# A minibinder against ParA/MinD from Acetobacter pasteurianus

The starting design was a 65-residue minibinder lying along a ParA/MinD family plasmid partitioning protein. All structures were modelled, and effects on binding were computed from them rather than measured.

Target: MKTGKIVVISKLKGGSGATTLTRELATSALDAGKSVAIIDLDAQGSLTNWWNRRTAATPDAGPKLIQLSPENLPDMTEKLRGKFDLVLIDTPPSTHDALRKIASKADMAVIPTKPTPDDLDAVGPVIRQLRGVVPMAFVISQITNKGSVHRTGTDIR

Starting design: MKASLYEALEKGMEEMYKADKLSEIKAFQLKITDKDGNPILTINFLPANSSISEDEFIEFLRSSR

A model of the two together, with the target as the first chain:
């Protein structure tokens, strides 16, 4: 029986790009015909703000924004897998036990990572927190910040 | 069109599942390239139960440009 995938987006200490990556992943999955839910656990609410602007412009396009606290979310993961092909959880940087519990229910943690010494120095703590709990994907994308233009439709070989 | 971030992560999840079952892969990467073959995004996967050391994986990230 097919069940949806749960992905947590985790930030490196001092890191950036988590909300942008979450938006890109959500829209990429929607473009691939998947049903998508997003959950914004970051106190700044940047993902929610993006969702509001998107929904105002294109109602019913998705993703669906779901309001759940970090404490209630682990008990809801199996229900969410039944409703959506992909669930994206935007988390703040934290070693809080509630966030580790959420990660233990996920299929993958995705970590935006710049190819800089500061970011690479921050990777160890994330590995120590999540090793044995959830598989990790470190996404390196900062080449485009040097004036290169990205195009949708990149091939994967 | 074409390969996308979601498709790359979906493929990575499939390969991650195989790696956990077979214990053959310590870490792996997938690249998203533009139409000319230039890398624009690199995704580095670490299976939850991989035996790679923290230092070896960080070096893997450093070399992945």
């Amino acid at each position: 029986m097919k069940t949806g995938k749960i992905v947590v987006i985790s930030k490196l200490k001092g890191g950036s790009g988590a909300t942008t990556l979450t938006r890109e992943l959500a829209t990429s999955a929607l473009d691939a015909g998947k049903s998508v839910a997003i959950i914004d656990l970051d106190a700044q609410g940047s993902l929610t703000n993006w969702w509001n602007r998107r929904t105002a412009a294109t109602p019913d396009a998705g993703p669906k924004l779901i309001q759940l606290s970090p404490e209630n979310l682990p008990d809801m993961t199996e229900k969410l897998r039944g409703k959506f092909d992909l669930v994206l959880i935007d988390t703040p940087p934290s070693t809080h036990d509630a966030l580790r519990k959420i990660a233990s229910k996920a299929d993958m943690a995705v970590i935006p990572t710049k190819p800089t010494p500061d970011d690479l120095d921050a990777v160890g703590p994330v590995i120590r927190q999540l090793r044995g709990v959830v598989p990790m994907a470190f996404v390196i994308s900062q080449i485009t910040n040097k004036g290169s233009v990205h195009r949708t439709g990149t091939d994967i070989r | 069109m074409k390969a996308s971030l979601y498709e790359a992560l979906e493929k990575g999840m499939e390969e991650m599942y195989k790696a956990d079952k077979l214990s053959e892969i310590k870490a792996f990467q997938l690249k998203i390239t533009d139409k000319d073959g230039n890398p624009i995004l690199t995704i580095n996967f670490l299976p939850a139960n991989s035996s790679i050391s923290e230092d070896e994986f960080i070096e893997f990230l450093r070399s992945s440009r």

The binder's second strand paired with the target strand running from Met136 to Ile140. Its first helix covered target Leu25, Ser28 and Met108, and its second lay over Leu120, Val123 and Ile127. Below, substituted residues belong to the binder and their contact partners to the target.

## Round 1

Methionine 1 went to leucine, tyrosine 6 to tryptophan, lysine 31 to arginine and phenylalanine 45 to serine. Tyr6 had covered a patch including Leu25 and Ser28, and Phe45 had met Met108 and Ala137.

Checked in silico, this looked like a downgrade. Leu1 reached Ile143, but Trp6 lost Leu25 and Ser45 only grazed the target. Removing a ring from a hydrophobic surface may have cost most.

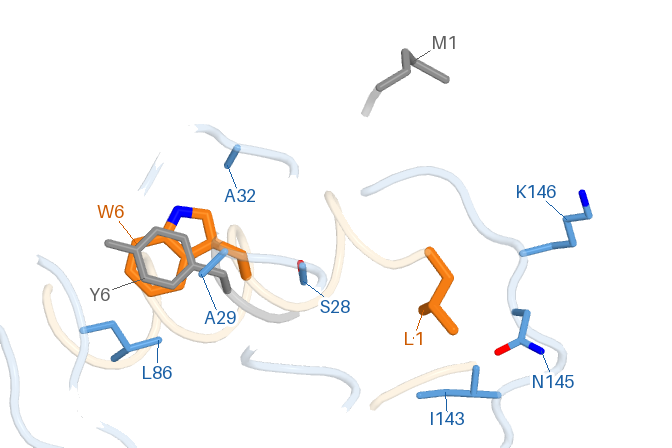
Tyrosine 6 to tryptophan and methionine 1 to leucine near target Ser28 and Ile143, with old side chains gray, new ones orange and target residues blue. These views use one predicted model apiece and draw its polar contacts as dashes; only those that persist from model to model count as bonds in the text.

## Round 2

Alanine 3 became valine, glycine 37 glutamine, glutamate 54 serine and phenylalanine 57 leucine. Glu54 had formed a salt bridge with Arg128, and Phe57 had rested against Ile127 and Phe138.

I'd call this a predicted loser for binding. Leu57 kept both partners and added Val123, while Ser54 lost the bridge. The missing charge or ring could explain it.

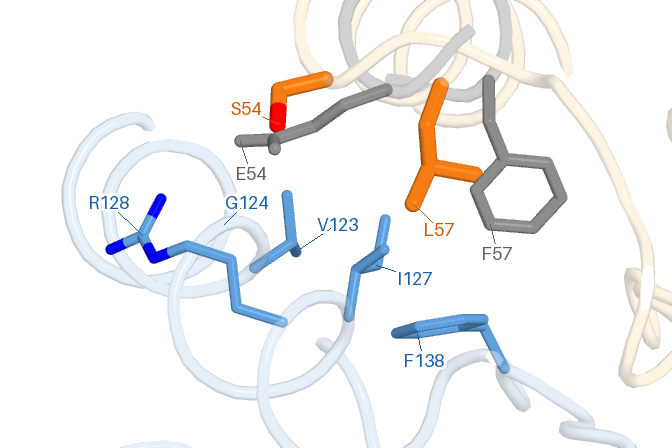
Phenylalanine 57 to leucine and glutamate 54 to serine near target Ile127, Arg128 and Phe138.

## Round 3

This round changed isoleucine 32 to leucine, leucine 46 to threonine and serine 50 to glutamate. Leu46 had touched Ile127 and Met136, and the Ser50 backbone had bonded to Arg131.

My read of the model was a large loss in affinity. Leu32 found Ser148 and Val149, and Glu50 leaned on Arg131. Thr46 kept its strand pairing but lost Ile127, probably being too short and polar for that spot.

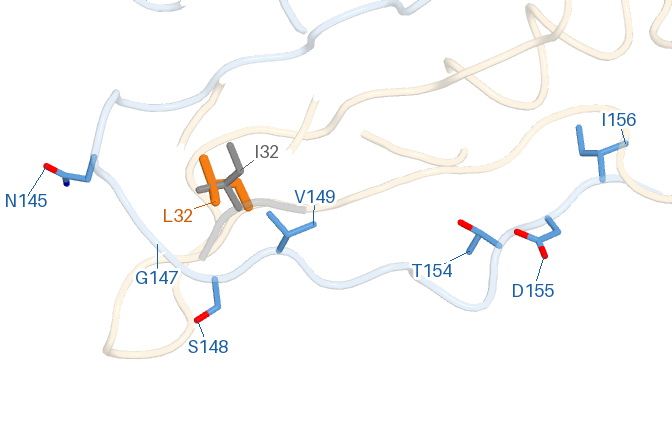
Isoleucine 32 to leucine near target Ser148 and Val149.

## Round 4

Leucine 9 went to lysine, lysine 35 to valine, isoleucine 40 to phenylalanine and glutamate 54 to asparagine. Leu9 had nestled against Leu25 and Val110, and Glu54 had paired with Arg128.

Predicted binding was far worse than the current lead's, and the pose shifted. Val35 and Phe40 gained contacts, but the salt bridge vanished and Lys9 made only glancing contact. A charge probably suited that hydrophobic patch poorly.

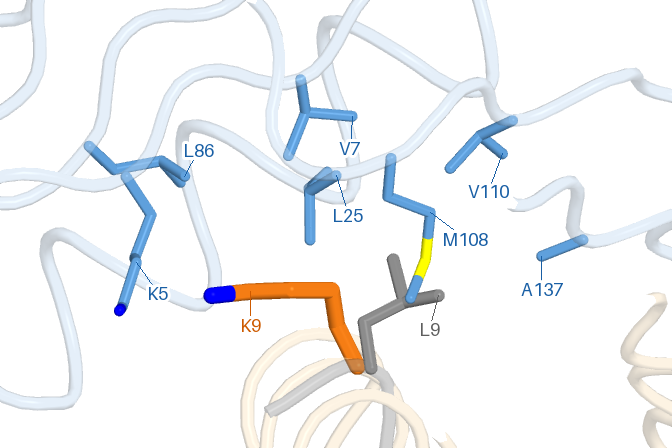
Leucine 9 to lysine near target Val7, Leu25 and Val110.

## Round 5

Three loop residues changed: proline 39 to isoleucine, alanine 48 to lysine and arginine 65 to glutamine. Only Ala48 had held steady contacts, with Gly132, Val134 and Pro135.

The computed result looked like an upgrade, and this became the current lead. Lys48 extended over Val133, Ile39 met Gln142 and Gln65 met Pro115. Binder Ile40 also gained a backbone bond to Gln142, perhaps because removing proline let the strand pair further.

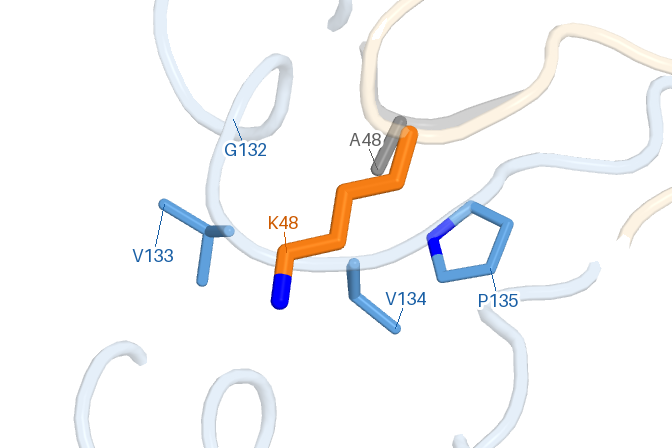
Alanine 48 to lysine along target Gly132 to Pro135.

## Round 6

Alanine 3 became aspartate, phenylalanine 45 isoleucine and phenylalanine 57 leucine. The Ala3 backbone had bonded to Ser28, while the rings had met Met108 and Ala137, and Ile127 and Phe138, respectively.

I'd call this a loss for predicted binding. Asp3 lost its bond and Ile45 lost Met108, though Leu57 again added Val123. Aliphatic side chains may have filled these sites less well than rings.

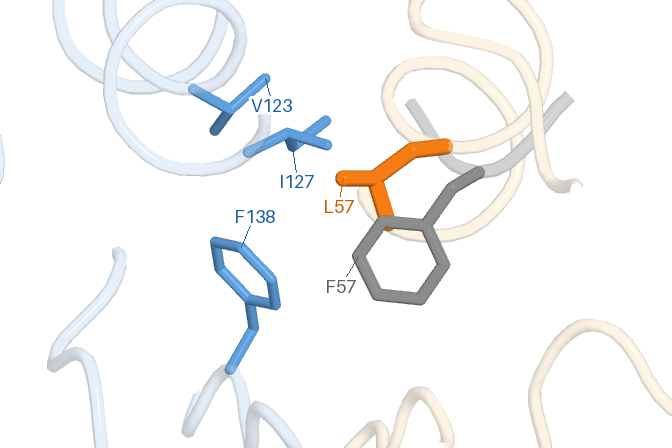
Phenylalanine 57 to leucine near target Val123, Ile127 and Phe138.

## Round 7

Methionine 13 went to serine, methionine 16 to alanine, lysine 31 to arginine and asparagine 44 to leucine. The methionines had shared Met108, and Asn44 had bonded to the Phe138 backbone.

My read was no real difference in predicted affinity. Ser13 and Ala16 made little contact, and Leu44 kept only the main-chain bond. A new backbone bond from Arg31 to His150 may have compensated.

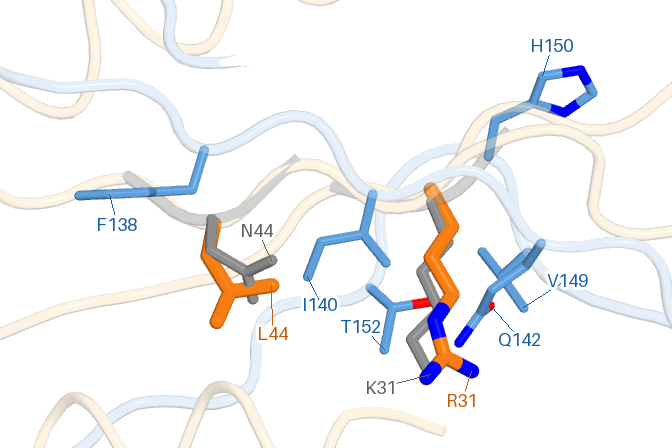
Asparagine 44 to leucine and lysine 31 to arginine near target Phe138 and His150.

## Round 8

Lysine 2 became arginine, while isoleucine 43, asparagine 44 and isoleucine 52 each became leucine. They had contacted Ser28, Val139, Phe138 and Arg131, respectively.

Modelled binding was on par with the current lead's. Arg2 added a salt bridge to Glu24, and Leu44 traded a side-chain bond for contact with Ile140. The backbone bonds survived, which may explain the tolerance.

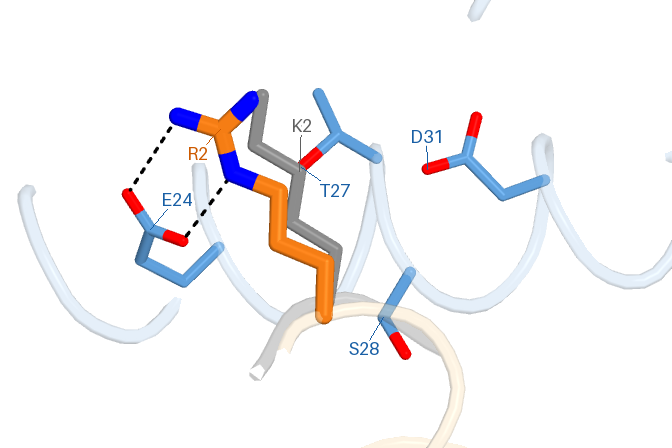
Lysine 2 to arginine near target Glu24, Thr27 and Ser28.

## Round 9

This round changed lysine 2 to glutamate, glutamate 15 to glutamine and isoleucine 43 to phenylalanine. Lys2 had touched Ser28, and Ile43 had touched Val139.

In silico, it looked like a wash. Glu2 moved to His150 and Phe43 stayed on Val139, suggesting an adaptable N-terminus and room for a ring at position 43.

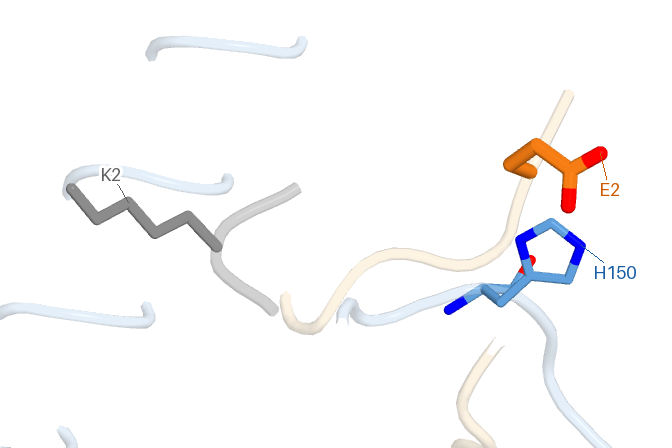
Lysine 2 to glutamate near target His150, with the old binder laid onto the new pose.

## Round 10

Isoleucine 25 went to proline, phenylalanine 45 to methionine and proline 47 to serine. Only Phe45 had made firm contact, with Met108 and Ala137.

I'd call this a predicted loser. Met45 retained only Ala137, again hinting that the ring fitted better, although moving prolines could also have disturbed the binder's loops.

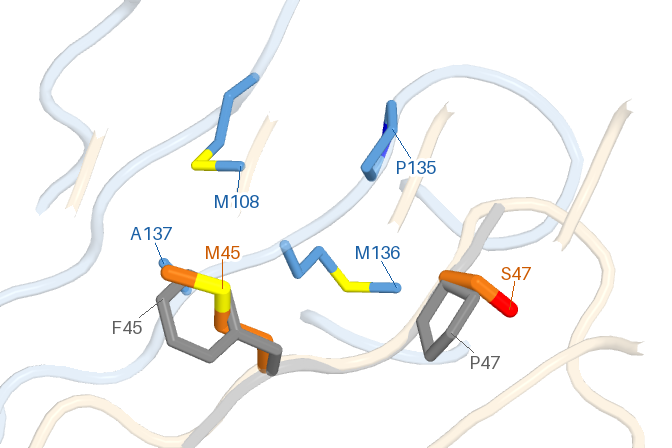
Phenylalanine 45 to methionine and proline 47 to serine near target Met108, Pro135 and Ala137.

## Round 11

Serine 4 became threonine, leucine 5 methionine, phenylalanine 45 methionine and leucine 46 glycine. Leu5 had touched Glu24 and Leu25, and the strand pair had covered Met108, Ala137, Ile127 and Met136.

My read was a steep drop in predicted affinity. Thr4 and Met5 bonded to Ser28, but Met45 lost Met108 and Gly46 kept only its backbone bond. Uncovering Ile127 and Met136 was a likely cause.

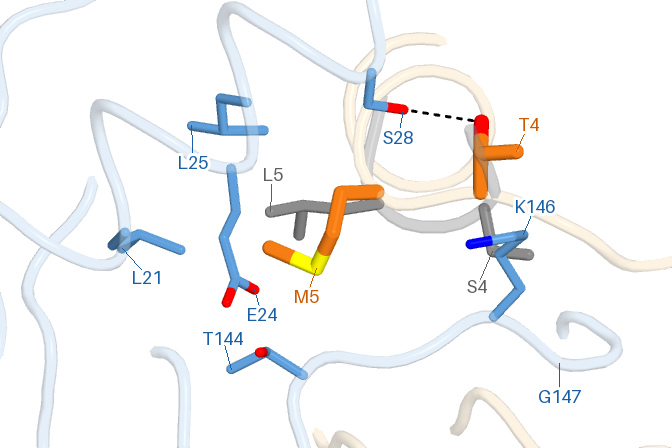
Leucine 5 to methionine and serine 4 to threonine near target Glu24, Leu25 and Ser28.

## Round 12

Tyrosine 6 went to glutamine, isoleucine 43 to asparagine and leucine 46 to threonine. The originals had covered the Ser28 patch, Val139, and Ile127 with Met136, respectively.

Predicted binding fell far below the current lead's. The model could not place the binder reliably, leaving no contacts to interpret, though losing Leu46 had accompanied large drops before.

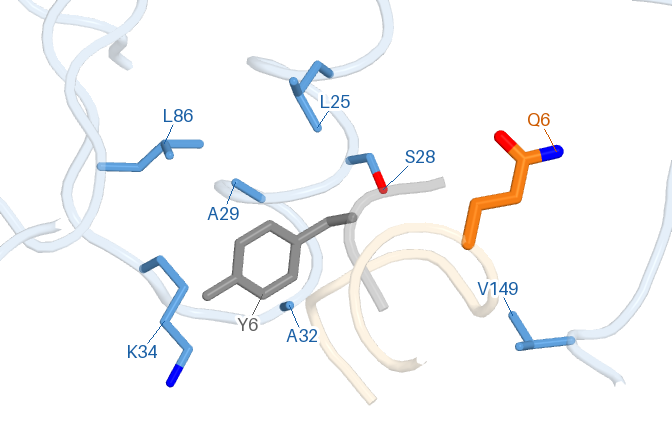
Tyrosine 6 to glutamine near target Leu25, Ser28 and Ala29, with the variant laid onto the earlier pose.

## Round 13

Leucine 5 became asparagine, isoleucine 43 valine and leucine 61 glycine. Leu5 had met Glu24 and Leu25, Ile43 had met Val139, and Leu61 had spanned Leu120, Val123 and Phe138.

The computed result looked like a downgrade. Asn5 bonded to Glu24 and Val43 added Ala137, but Gly61 lost every steady contact. Glycine probably left a hydrophobic gap and weakened the helix.

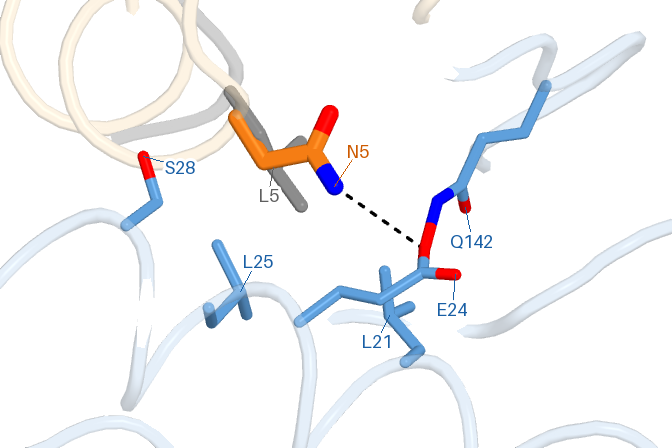
Leucine 5 to asparagine near target Glu24 and Leu25.

## Round 14

Leucine 9 and methionine 13 each went to phenylalanine, aspartate 34 to tyrosine and serine 51 to valine. Leu9 had touched Leu25, Met108 and Val110, and Met13 had touched Lys5 and Met108.

I'd call this a heavy loser in the prediction. No dependable pose emerged, so crowding by two rings on one helix face remained only a guess.

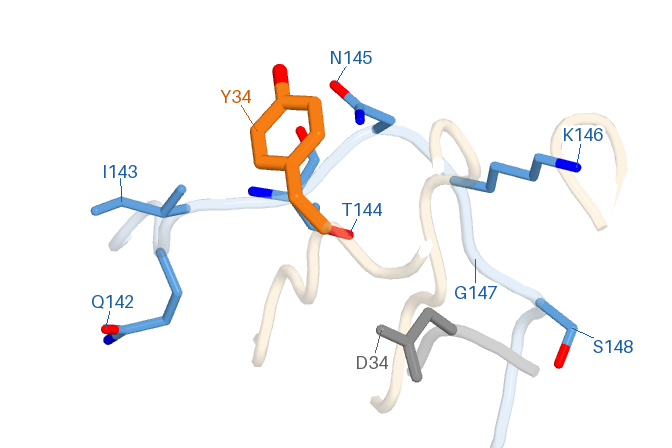
Aspartate 34 to tyrosine near target Thr144 and Lys146, with the variant laid onto the earlier pose.

## Round 15

Lysine 2 became methionine, leucine 5 aspartate, isoleucine 32 arginine and glutamine 65 methionine. Lys2 had touched Ser28, Leu5 had touched Glu24 and Leu25, and Gln65 had touched Pro115.

My read was essentially unchanged predicted affinity. Met2 let go, and Asp5 put a like charge beside Glu24. Met65 spread onto Leu120 and Ile140, possibly offsetting both.

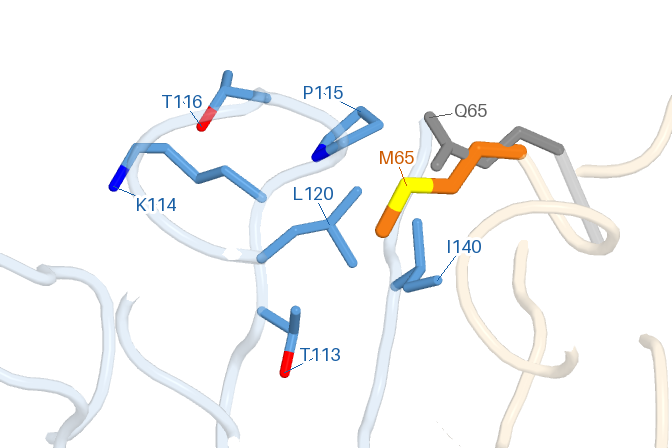
Glutamine 65 to methionine near target Pro115, Leu120 and Ile140.

## Round 16

Lysine 31 went to leucine, isoleucine 40 to asparagine and phenylalanine 57 to valine. Lys31 had brushed Thr152, Ile40 had paired with Gln142, and Phe57 had met Ile127 and Phe138.

Modelled binding was worse than the current lead's. Leu31 bonded to the His150 backbone and Asn40 added Asn145, but Val57 lost Phe138, probably for lack of reach.

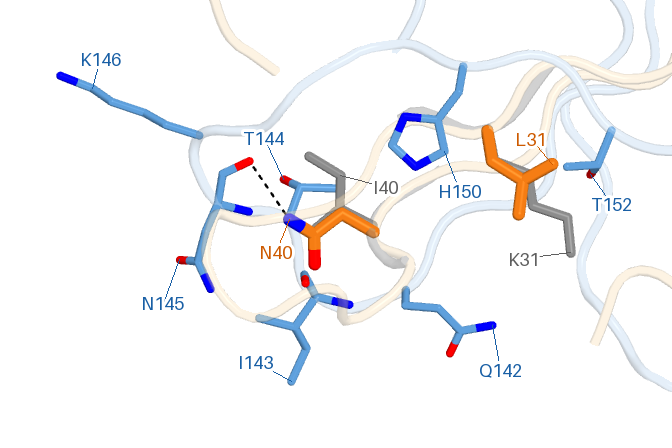
Isoleucine 40 to asparagine and lysine 31 to leucine near target Gln142, Asn145 and His150.

## Round 17

Serine 4 became threonine, tyrosine 6 arginine, alanine 8 leucine and leucine 30 phenylalanine. Only Tyr6 had been firmly engaged, across the patch around Ser28.

Checked in silico, this looked like an upgrade, and it became the current lead. Arg6 covered less surface but hydrogen-bonded to Ser28. Leu8 reached Val149 and Phe30 reached Arg151, so engaging this additional strand may have helped, though no substitution was tested alone.

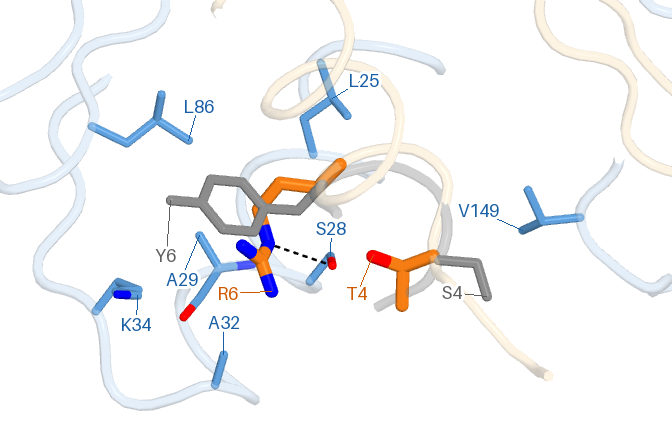
Tyrosine 6 to arginine and serine 4 to threonine near target Ser28 and Ala29.

## Round 18

Leucine 41 went to tyrosine, phenylalanine 57 to valine and leucine 61 to isoleucine. Leu41 had touched Val139, Phe57 had met Ile127 and Phe138, and Leu61 had spanned Leu120, Val123, Phe138 and Ile140.

I'd call this a predicted loser. Tyr41 bonded to Glu24 and Ile61 added Thr113, but Val57 again lost Phe138. Hydrogen bonds from binder Ile40 and Asn44 also disappeared, suggesting a looser strand.

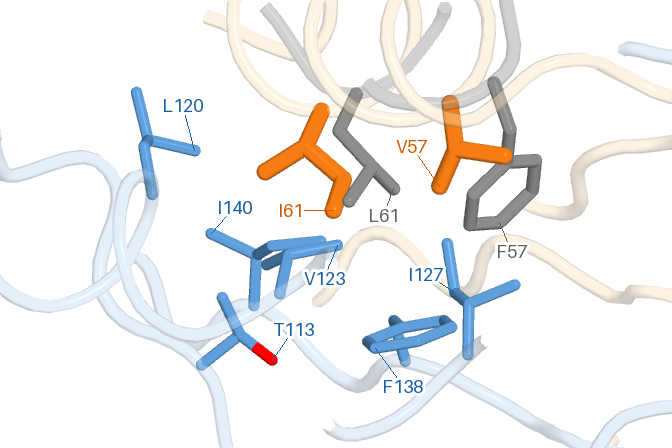
Leucine 61 to isoleucine and phenylalanine 57 to valine near target Thr113, Ile127 and Phe138.

## The best design

The best design combined the substitutions of rounds 5 and 17. It had a confidently modelled interface and was predicted to bind better than the start.

Final design: MKATLRELLEKGMEEMYKADKLSEIKAFQFKITDKDGNIILTINFLPKNSSISEDEFIEFLRSSQ

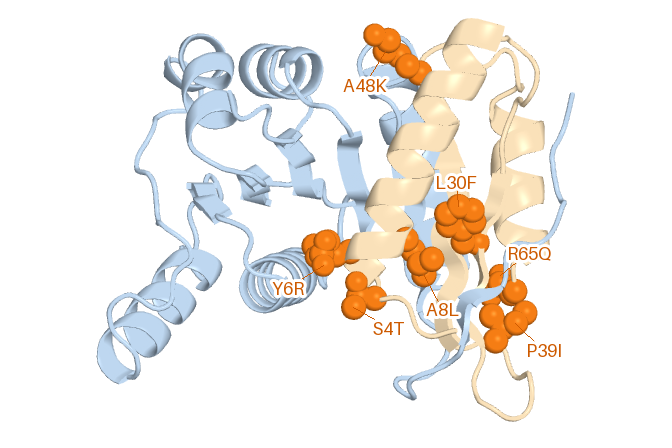
The final complex, with the target pale blue, the binder pale orange and side chains that differ from the start as orange spheres.

## What this target wants

The predictions favored a binder strand paired along target Met136 to Ile143, flanked by hydrophobic side chains. On the binder, that meant leucine at 46 against target Ile127 and Met136, leucine at 9 against Leu25 and Val110, and phenylalanine at 45 and 57 against Ala137 and Phe138. Leucine at 61 and a glutamate at 54, facing target Arg128, also appeared worth keeping. Every variant altering these positions fared worse, although always alongside other changes.

Predicted gains came with added contacts around that core, from binder Ile39, Lys48 and Gln65, and from Leu8 and Phe30 on the target's Val149 to Arg151 stretch. Binder positions 2 and 44 seemed tolerant, 43 accepted other large hydrophobic residues, and 6 did not need a ring. The models argued against shrinking the core side chains, making them polar, or putting charge or extra bulk at position 9.